Single-residue substitutions in a 64-residue minibinder modelled against a DUF3658 domain-containing protein

The target was a DUF3658 domain-containing protein from Bacillaceae, and the sequence used may be one domain of it. The binder was a minibinder of 64 residues. All structures and all binding outcomes described here were computed; nothing was measured in the laboratory.

Target sequence: MIYEKQRGDQSPLTQQEREHYEKEWHSLTENKETLRIWRNGTVEGVPEEYFDDLIINRAKKLHGKRKTNEFFKSLRLIGDVLGQIHLDQYISDTFINYRLKKMIENGIFEMEGSLEAMRLYSVRLKQ

Starting design: MMTLEEAKELLEKANIKSIEIDEDDGMITIIAEDGREYVFLFDEEEGVPLLIKDGDSYDLYRIN

The two are predicted to dock like this:
Amino acid sequence: MIYEKQRGDQSPLTQQEREHYEKEWHSLTENKETLRIWRNGTVEGVPEEYFDDLIINRAKKLHGKRKTNEFFKSLRLIGDVLGQIHLDQYISDTFINYRLKKMIENGIFEMEGSLEAMRLYSVRLKQ
Amino acid sequence: MMTLEEAKELLEKANIKSIEIDEDDGMITIIAEDGREYVFLFDEEEGVPLLIKDGDSYDLYRIN
């Protein structure tokens, strides 16, 4: 929760305040490539959504094995995704969990349980 | 990479608090008294990966 309130009468912005807002603006415009991966012998920047299709495709496979659209534990999915990412990539479980939560927010997955920990919730593809 | 013998040795040293089996998801979750978690993910095509949580995150180990 951001606990920032308007403060009384405003003087013109200080130089330091202007620099702060400009830095935040540049940071927002520069966040296009927030994930570092290993590819073709080099480290490359990619959008943070780079692995989203892998997550979705693995979820489809899990649903296919059951021939139903039932909830499955998020750790089943996260573990499978980590297992499919090549060993030379240093992608964490917490990053995959972050992407999964974003996809829940965006209506791609449904969830049940508690998002407090990876072990405590289950997901299924919406649709 | 982890061998089955190495996985066995880790579990023999753990003070196991609980074991949960989820046959539908192909998972065995073992929670130790100290809070460590050992999660086996059974897959017919990919072997038996093991997730170990010590602290805030899971690390994946492939078992031969």

In the modelled complex, the starting design lay across target helices carrying Leu75, Arg76, Gly79, Leu82, Gly83, Asp93, Met118 and Arg119, and reached a neighbouring loop with Arg66, Phe72 and Lys73. Three kinds of contact held it there. Acidic binder residues faced basic target residues: Asp22 paired with Lys73, Asp25 with Arg66, Glu37 with Arg119, Asp43 with Arg58 and Lys65, Glu45 with Lys61, and Glu46 with Arg58. Nonpolar and aromatic side chains covered the helices: Met27 lay on Lys73 and Arg76, Leu41 on Arg76 and Gly79, Leu51 on Gly79, Leu60 on Leu82, and Tyr58 on Leu75, Asp93 and Met118. Backbone hydrogen bonds from Asp24, Asp25, Phe42 and Tyr58 added to the set. Each variant below was built on the running best, which at first was the starting design, and a variant replaced it only when predicted to bind better.

The first variant carried L41K. Leu41, on the third strand of the binder, had rested against target residues Arg76 and Gly79. Put simply, L41K was predicted to make this binder stick to the target much less tightly, and the starting design remained the running best. The variant's complex could not be modelled with confidence, so no new contacts can be described. A likely reason is that lysine placed a positive charge beside Arg76, where an uncharged side chain had been.

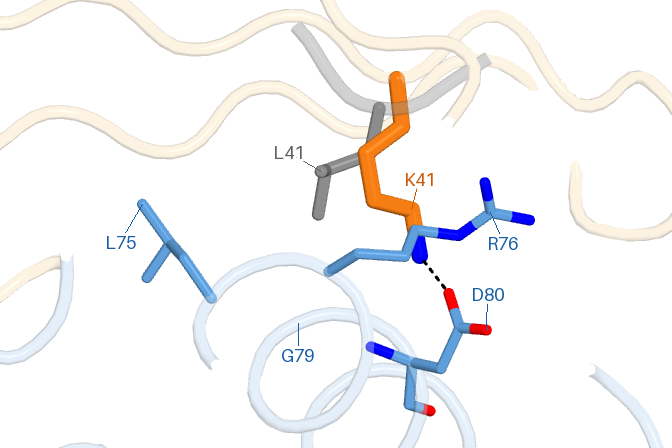
Close-up of L41K, with the old side chain in gray, the new one in orange and target residues Leu75, Arg76, Gly79 and Asp80 in blue. Throughout, dashed lines are the polar contacts of just the one model drawn; the text follows the consensus of the predictions, so the two can differ.

The next variant carried D24E. Asp24 sat in a binder loop, where its backbone hydrogen-bonded to target Arg66. Judged against the running best, the D24E variant's predicted hold on the target was neither firmer nor looser, and the substitution was not kept. Glu24 made only slight contact with Arg66, while Met27 of the binder gained contact with target Leu75. The negative charge was retained, which may be why the change mattered little.

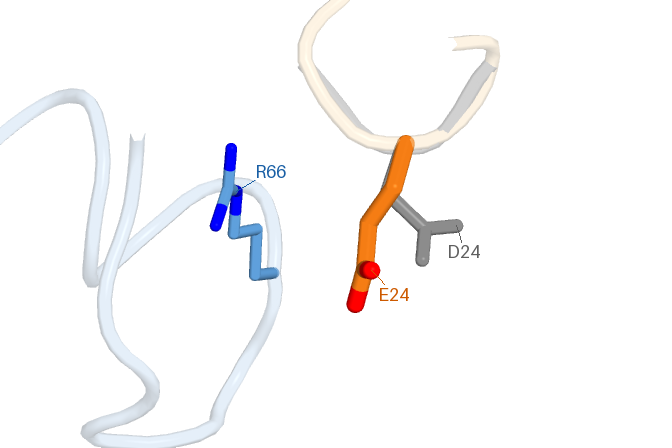
Close-up of D24E beside target residue Arg66.

L60Y was then introduced on the fifth strand, where Leu60 had covered target Leu82. The predicted affinity of the L60Y variant, set against the running best, came out ahead, and this variant became the new running best. Tyr60 lay against both Leu82 and Gly83, although the salt bridge between binder Glu46 and target Arg58 was lost. The larger aromatic ring probably covered more of the helix surface than leucine had.

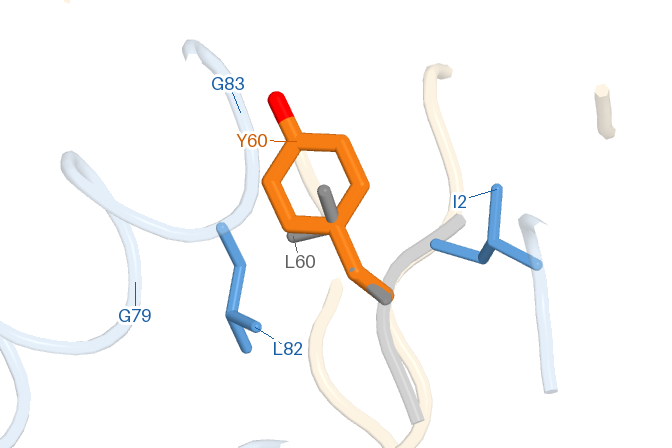
Close-up of L60Y with target residues Ile2, Gly79, Leu82 and Gly83.

On the L60Y background, T29L replaced a small polar residue of the second strand. Thr29 had only grazed target Arg119. In simulations of the complex with the target, the T29L variant was predicted to bind about as favorably as the running best, so threonine was retained. Leu29 likewise only grazed Arg119. With so little contact before or after, the side chain probably had little to contribute at this position.

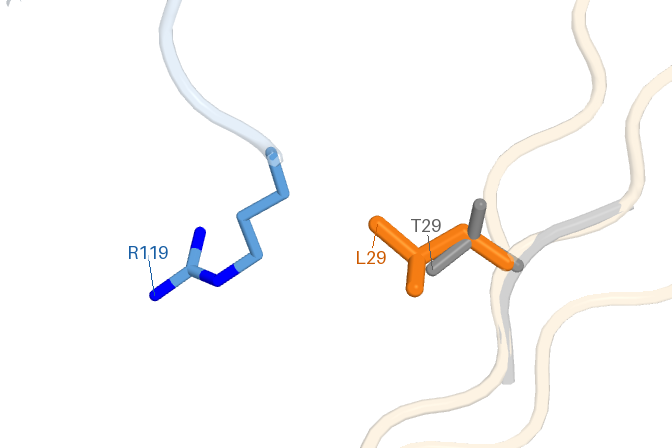
Close-up of T29L beside target residue Arg119.

The D56K variant reversed a charge in a binder loop, where Asp56 had made slight contact with target Thr94. Put simply, D56K was predicted to make this binder stick to the target about as before, and it was not carried forward. Lys56 made the same slight contact with Thr94. Threonine is uncharged, so reversing the charge beside it probably changed little.

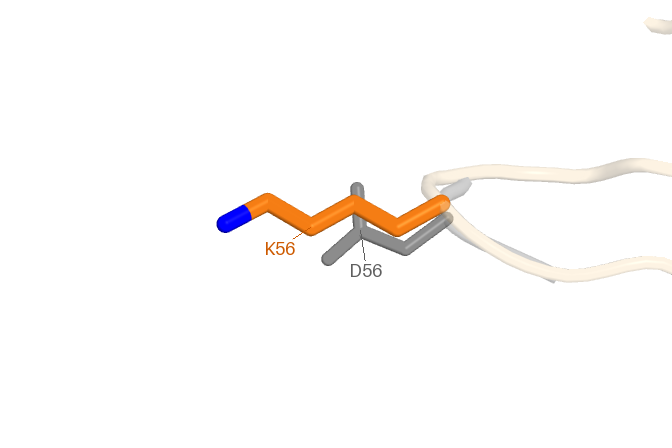
Close-up of D56K, where no target residue is close enough to be drawn.

L4I exchanged one nonpolar residue for another in the first helix of the binder, where Leu4 had made no lasting contact with the target. Judged against the running best, the L4I variant's predicted hold on the target was neither firmer nor looser, and leucine stayed. Ile4 made no lasting contact either, although the salt bridge between binder Asp43 and target Arg58 was no longer seen. The two side chains are similar in size and polarity, and neither met the target, which fits the small effect.

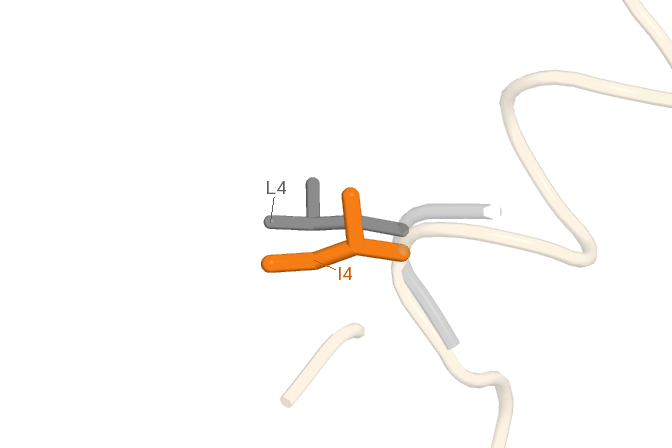
Close-up of L4I, where no target residue is close enough to be drawn.

E37R reversed the charge of a third-strand residue. Glu37 had both lain against target Arg119 and formed a salt bridge with it. The predicted affinity of the E37R variant, set against the running best, came out far behind, and glutamate was kept. Arg37 still touched Arg119, but now with like charges close together; the binder also shifted on the target, and Asp43 lost its salt bridge with Arg58. Replacing an attraction with a repulsion is the likely cause.

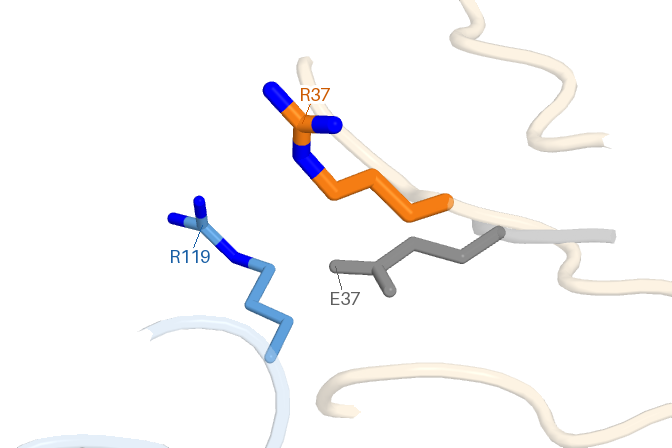
Close-up of E37R beside target residue Arg119.

In the D43I variant, a charged loop residue became nonpolar. Asp43 had formed salt bridges with target Arg58 and Lys65, while also lying near the like-charged Asp80. In simulations of the complex with the target, the D43I variant was predicted to bind less favorably than the running best, and aspartate was retained. Ile43 lay against Asp80. Binder Glu45 took up salt bridges with Arg58 and Lys65, but the backbone hydrogen bond from Phe42 to Arg76 disappeared. Isoleucine cannot pair with basic residues, and the new bridges apparently did not make up for the losses.

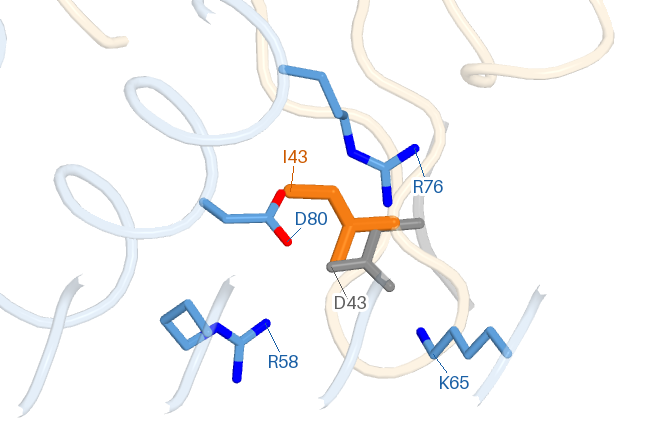
Close-up of D43I with target residues Arg58, Lys65, Arg76 and Asp80.

V39L enlarged a nonpolar side chain on the third strand, where Val39 had touched target Leu75. Put simply, V39L was predicted to make this binder stick to the target less tightly, and valine was kept. Leu39 still touched Leu75, but neighbouring Leu41 lost its contact with Arg76. The bulkier side chain may have disturbed its surroundings, though the contacts alone do not prove it.

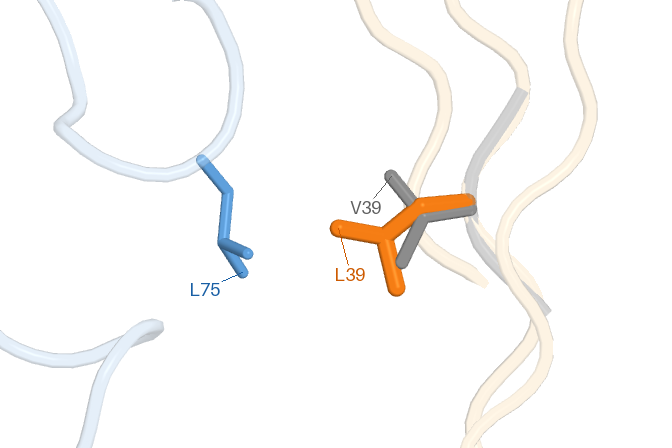
Close-up of V39L beside target residue Leu75.

E37Y returned to the position facing target Arg119, where Glu37 of the running best supplied both packing and a salt bridge. Judged against the running best, the E37Y variant's predicted hold on the target was far looser, and glutamate again stayed. Tyr37 still lay against Arg119 but could not form the salt bridge, while Glu46 regained its bridge with Arg58. As with arginine here, the negative charge was lost although contact persisted, which suggests that the charge mattered more than the packing.

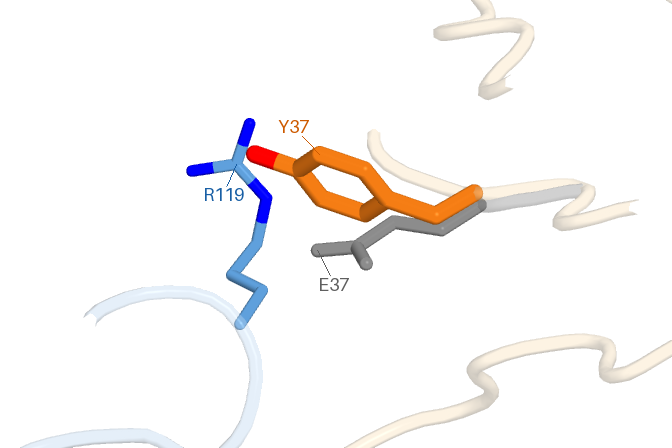
Close-up of E37Y beside target residue Arg119.

Y58H altered the fifth strand. Tyr58 had covered target Leu75, Asp93 and Met118, and its backbone had hydrogen-bonded to Asp93. The predicted affinity of the Y58H variant, set against the running best, came out far behind, and tyrosine was retained. His58 made only slight contact with Asp93 and Thr94, the binder shifted, and Tyr60 lost its contact with Gly83. Histidine is smaller and more polar than tyrosine, so it probably could not fill the same nonpolar surface.

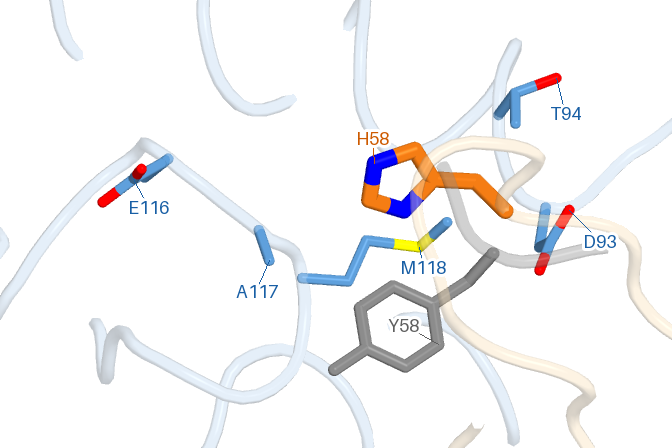
Close-up of Y58H, with the old binder laid onto the new pose and target residues Asp93, Thr94, Glu116, Ala117 and Met118 drawn.

E45Q removed a negative charge from a binder loop, where Glu45 had formed a salt bridge with target Lys61. In simulations of the complex with the target, the E45Q variant was predicted to bind more favorably than the running best, and it became the new running best, carrying both L60Y and E45Q. Gln45 made no lasting contact with the target. Asp43 also lost its salt bridge with Arg58 and its close approach to Asp80. The contacts do not explain why giving up a salt bridge should have helped.

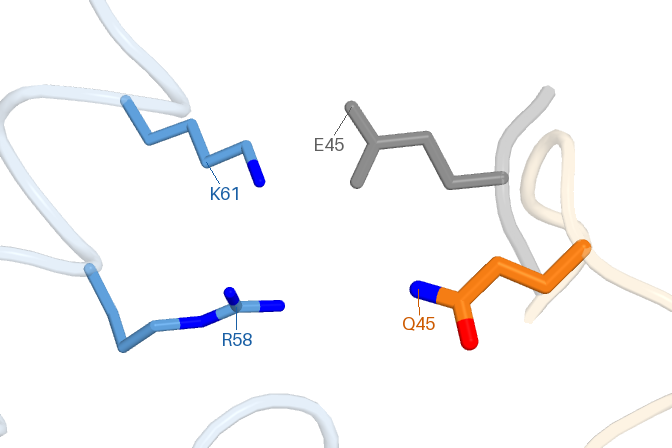
Close-up of E45Q with target residues Arg58 and Lys61.

D25S was made on this updated background. Asp25, in a loop, had formed a salt bridge with target Arg66, touched Phe72, Lys73 and Arg76, and hydrogen-bonded through its side chain to the backbone of Lys73 and through its own backbone to Arg76. Put simply, D25S was predicted to make this binder stick to the target less tightly, and aspartate was kept. Ser25 preserved both hydrogen bonds and the contact with Lys73, but lost the salt bridge and the contacts with Phe72 and Arg76. Met27 and Val39 gained contact with Leu75, and the backbone of Asp43 gained a hydrogen bond to Lys65. The missing negative charge probably outweighed these gains.

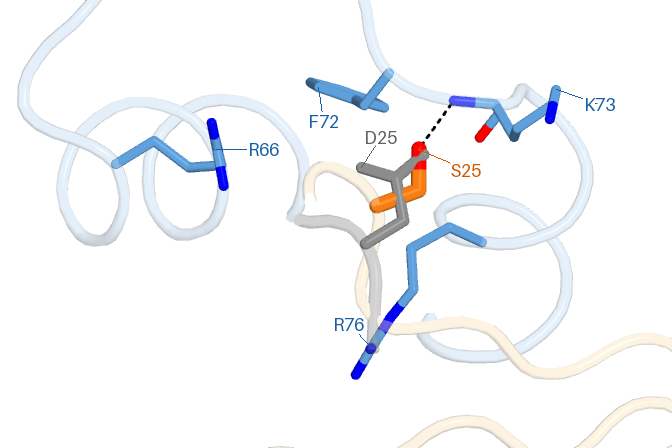
Close-up of D25S with target residues Arg66, Phe72, Lys73 and Arg76.

T29L was tested again, now with E45Q present. Thr29 still made only slight contact with target Arg119. Judged against the running best, the T29L variant's predicted hold on the target was neither firmer nor looser, and threonine stayed. Leu29 again only grazed Arg119, consistent with a position that contributes little in either background.

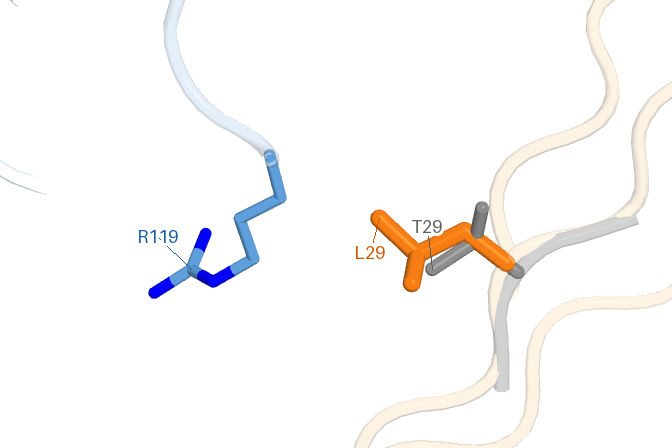
Close-up of T29L, made on the background carrying E45Q, beside target residue Arg119.

M27E placed a negative charge on the second strand, where Met27 had lain across target Lys73 and Arg76. The predicted affinity of the M27E variant, set against the running best, came out far behind, and methionine was retained. No trustworthy arrangement of the complex emerged, so the new contacts are unknown. Although glutamate might have been expected to suit two basic neighbours, the loss of a nonpolar side chain probably cost more.

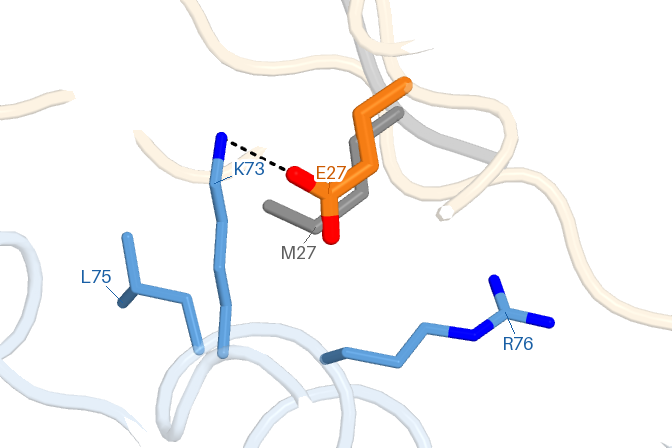
Close-up of M27E with target residues Lys73, Leu75 and Arg76.

M27Q tested an uncharged polar residue at the same position, again replacing the methionine that covered Lys73 and Arg76. In simulations of the complex with the target, the M27Q variant was predicted to bind far less favorably than the running best, and methionine was kept. Gln27 made only slight contact with Lys73 and Arg76. Since glutamine carries no charge, polarity itself seems the likelier problem at this position.

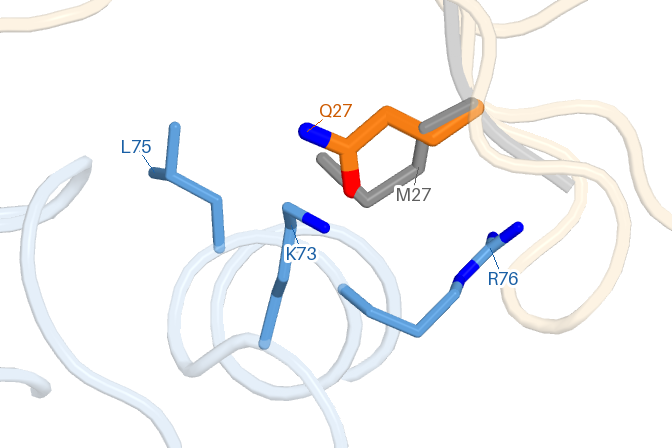
Close-up of M27Q with target residues Lys73, Leu75 and Arg76.

The overall best was therefore the variant carrying L60Y/E45Q, which was predicted to bind far better than the starting design. In its confidently modelled complex, Tyr60 reached Leu82, Gly83 and His86 of the target, and the contacts of Asp22, Asp25, Met27, Glu37, Leu41 and Tyr58 were in place.

Final design: MMTLEEAKELLEKANIKSIEIDEDDGMITIIAEDGREYVFLFDEQEGVPLLIKDGDSYDYYRIN

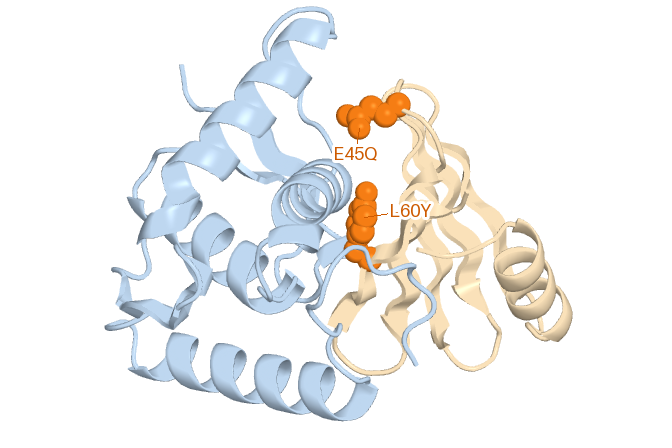
The whole final complex, with the target in pale blue, the binder in pale orange and the side chains that differ from the starting design shown as orange spheres.

Taken together, the predictions favored a binder that matched this target's mixture of basic and nonpolar surface. Position 37 called for a negative charge facing Arg119, since neither arginine nor tyrosine could replace glutamate. Position 25 favored aspartate over serine, in keeping with its salt bridge to Arg66. Nonpolar side chains were favored at position 27, where both glutamate and glutamine failed badly in the models, and at position 41, where lysine did. Tyrosine was favored at position 58 over histidine and at position 60 over leucine. Position 39 favored valine over the larger leucine.

Acidic residues were not uniformly useful. Aspartate was preferred to isoleucine at position 43, yet glutamine was preferred to glutamate at position 45, for reasons the contacts left open. Positions 4, 24, 29 and 56 tolerated the few substitutions tried there, so they offered little predicted gain. The changes to avoid, on this evidence, were polar or charged residues in place of Met27, a positive charge in place of Leu41, loss of the negative charge at position 37, and replacement of the tyrosine at position 58 by histidine.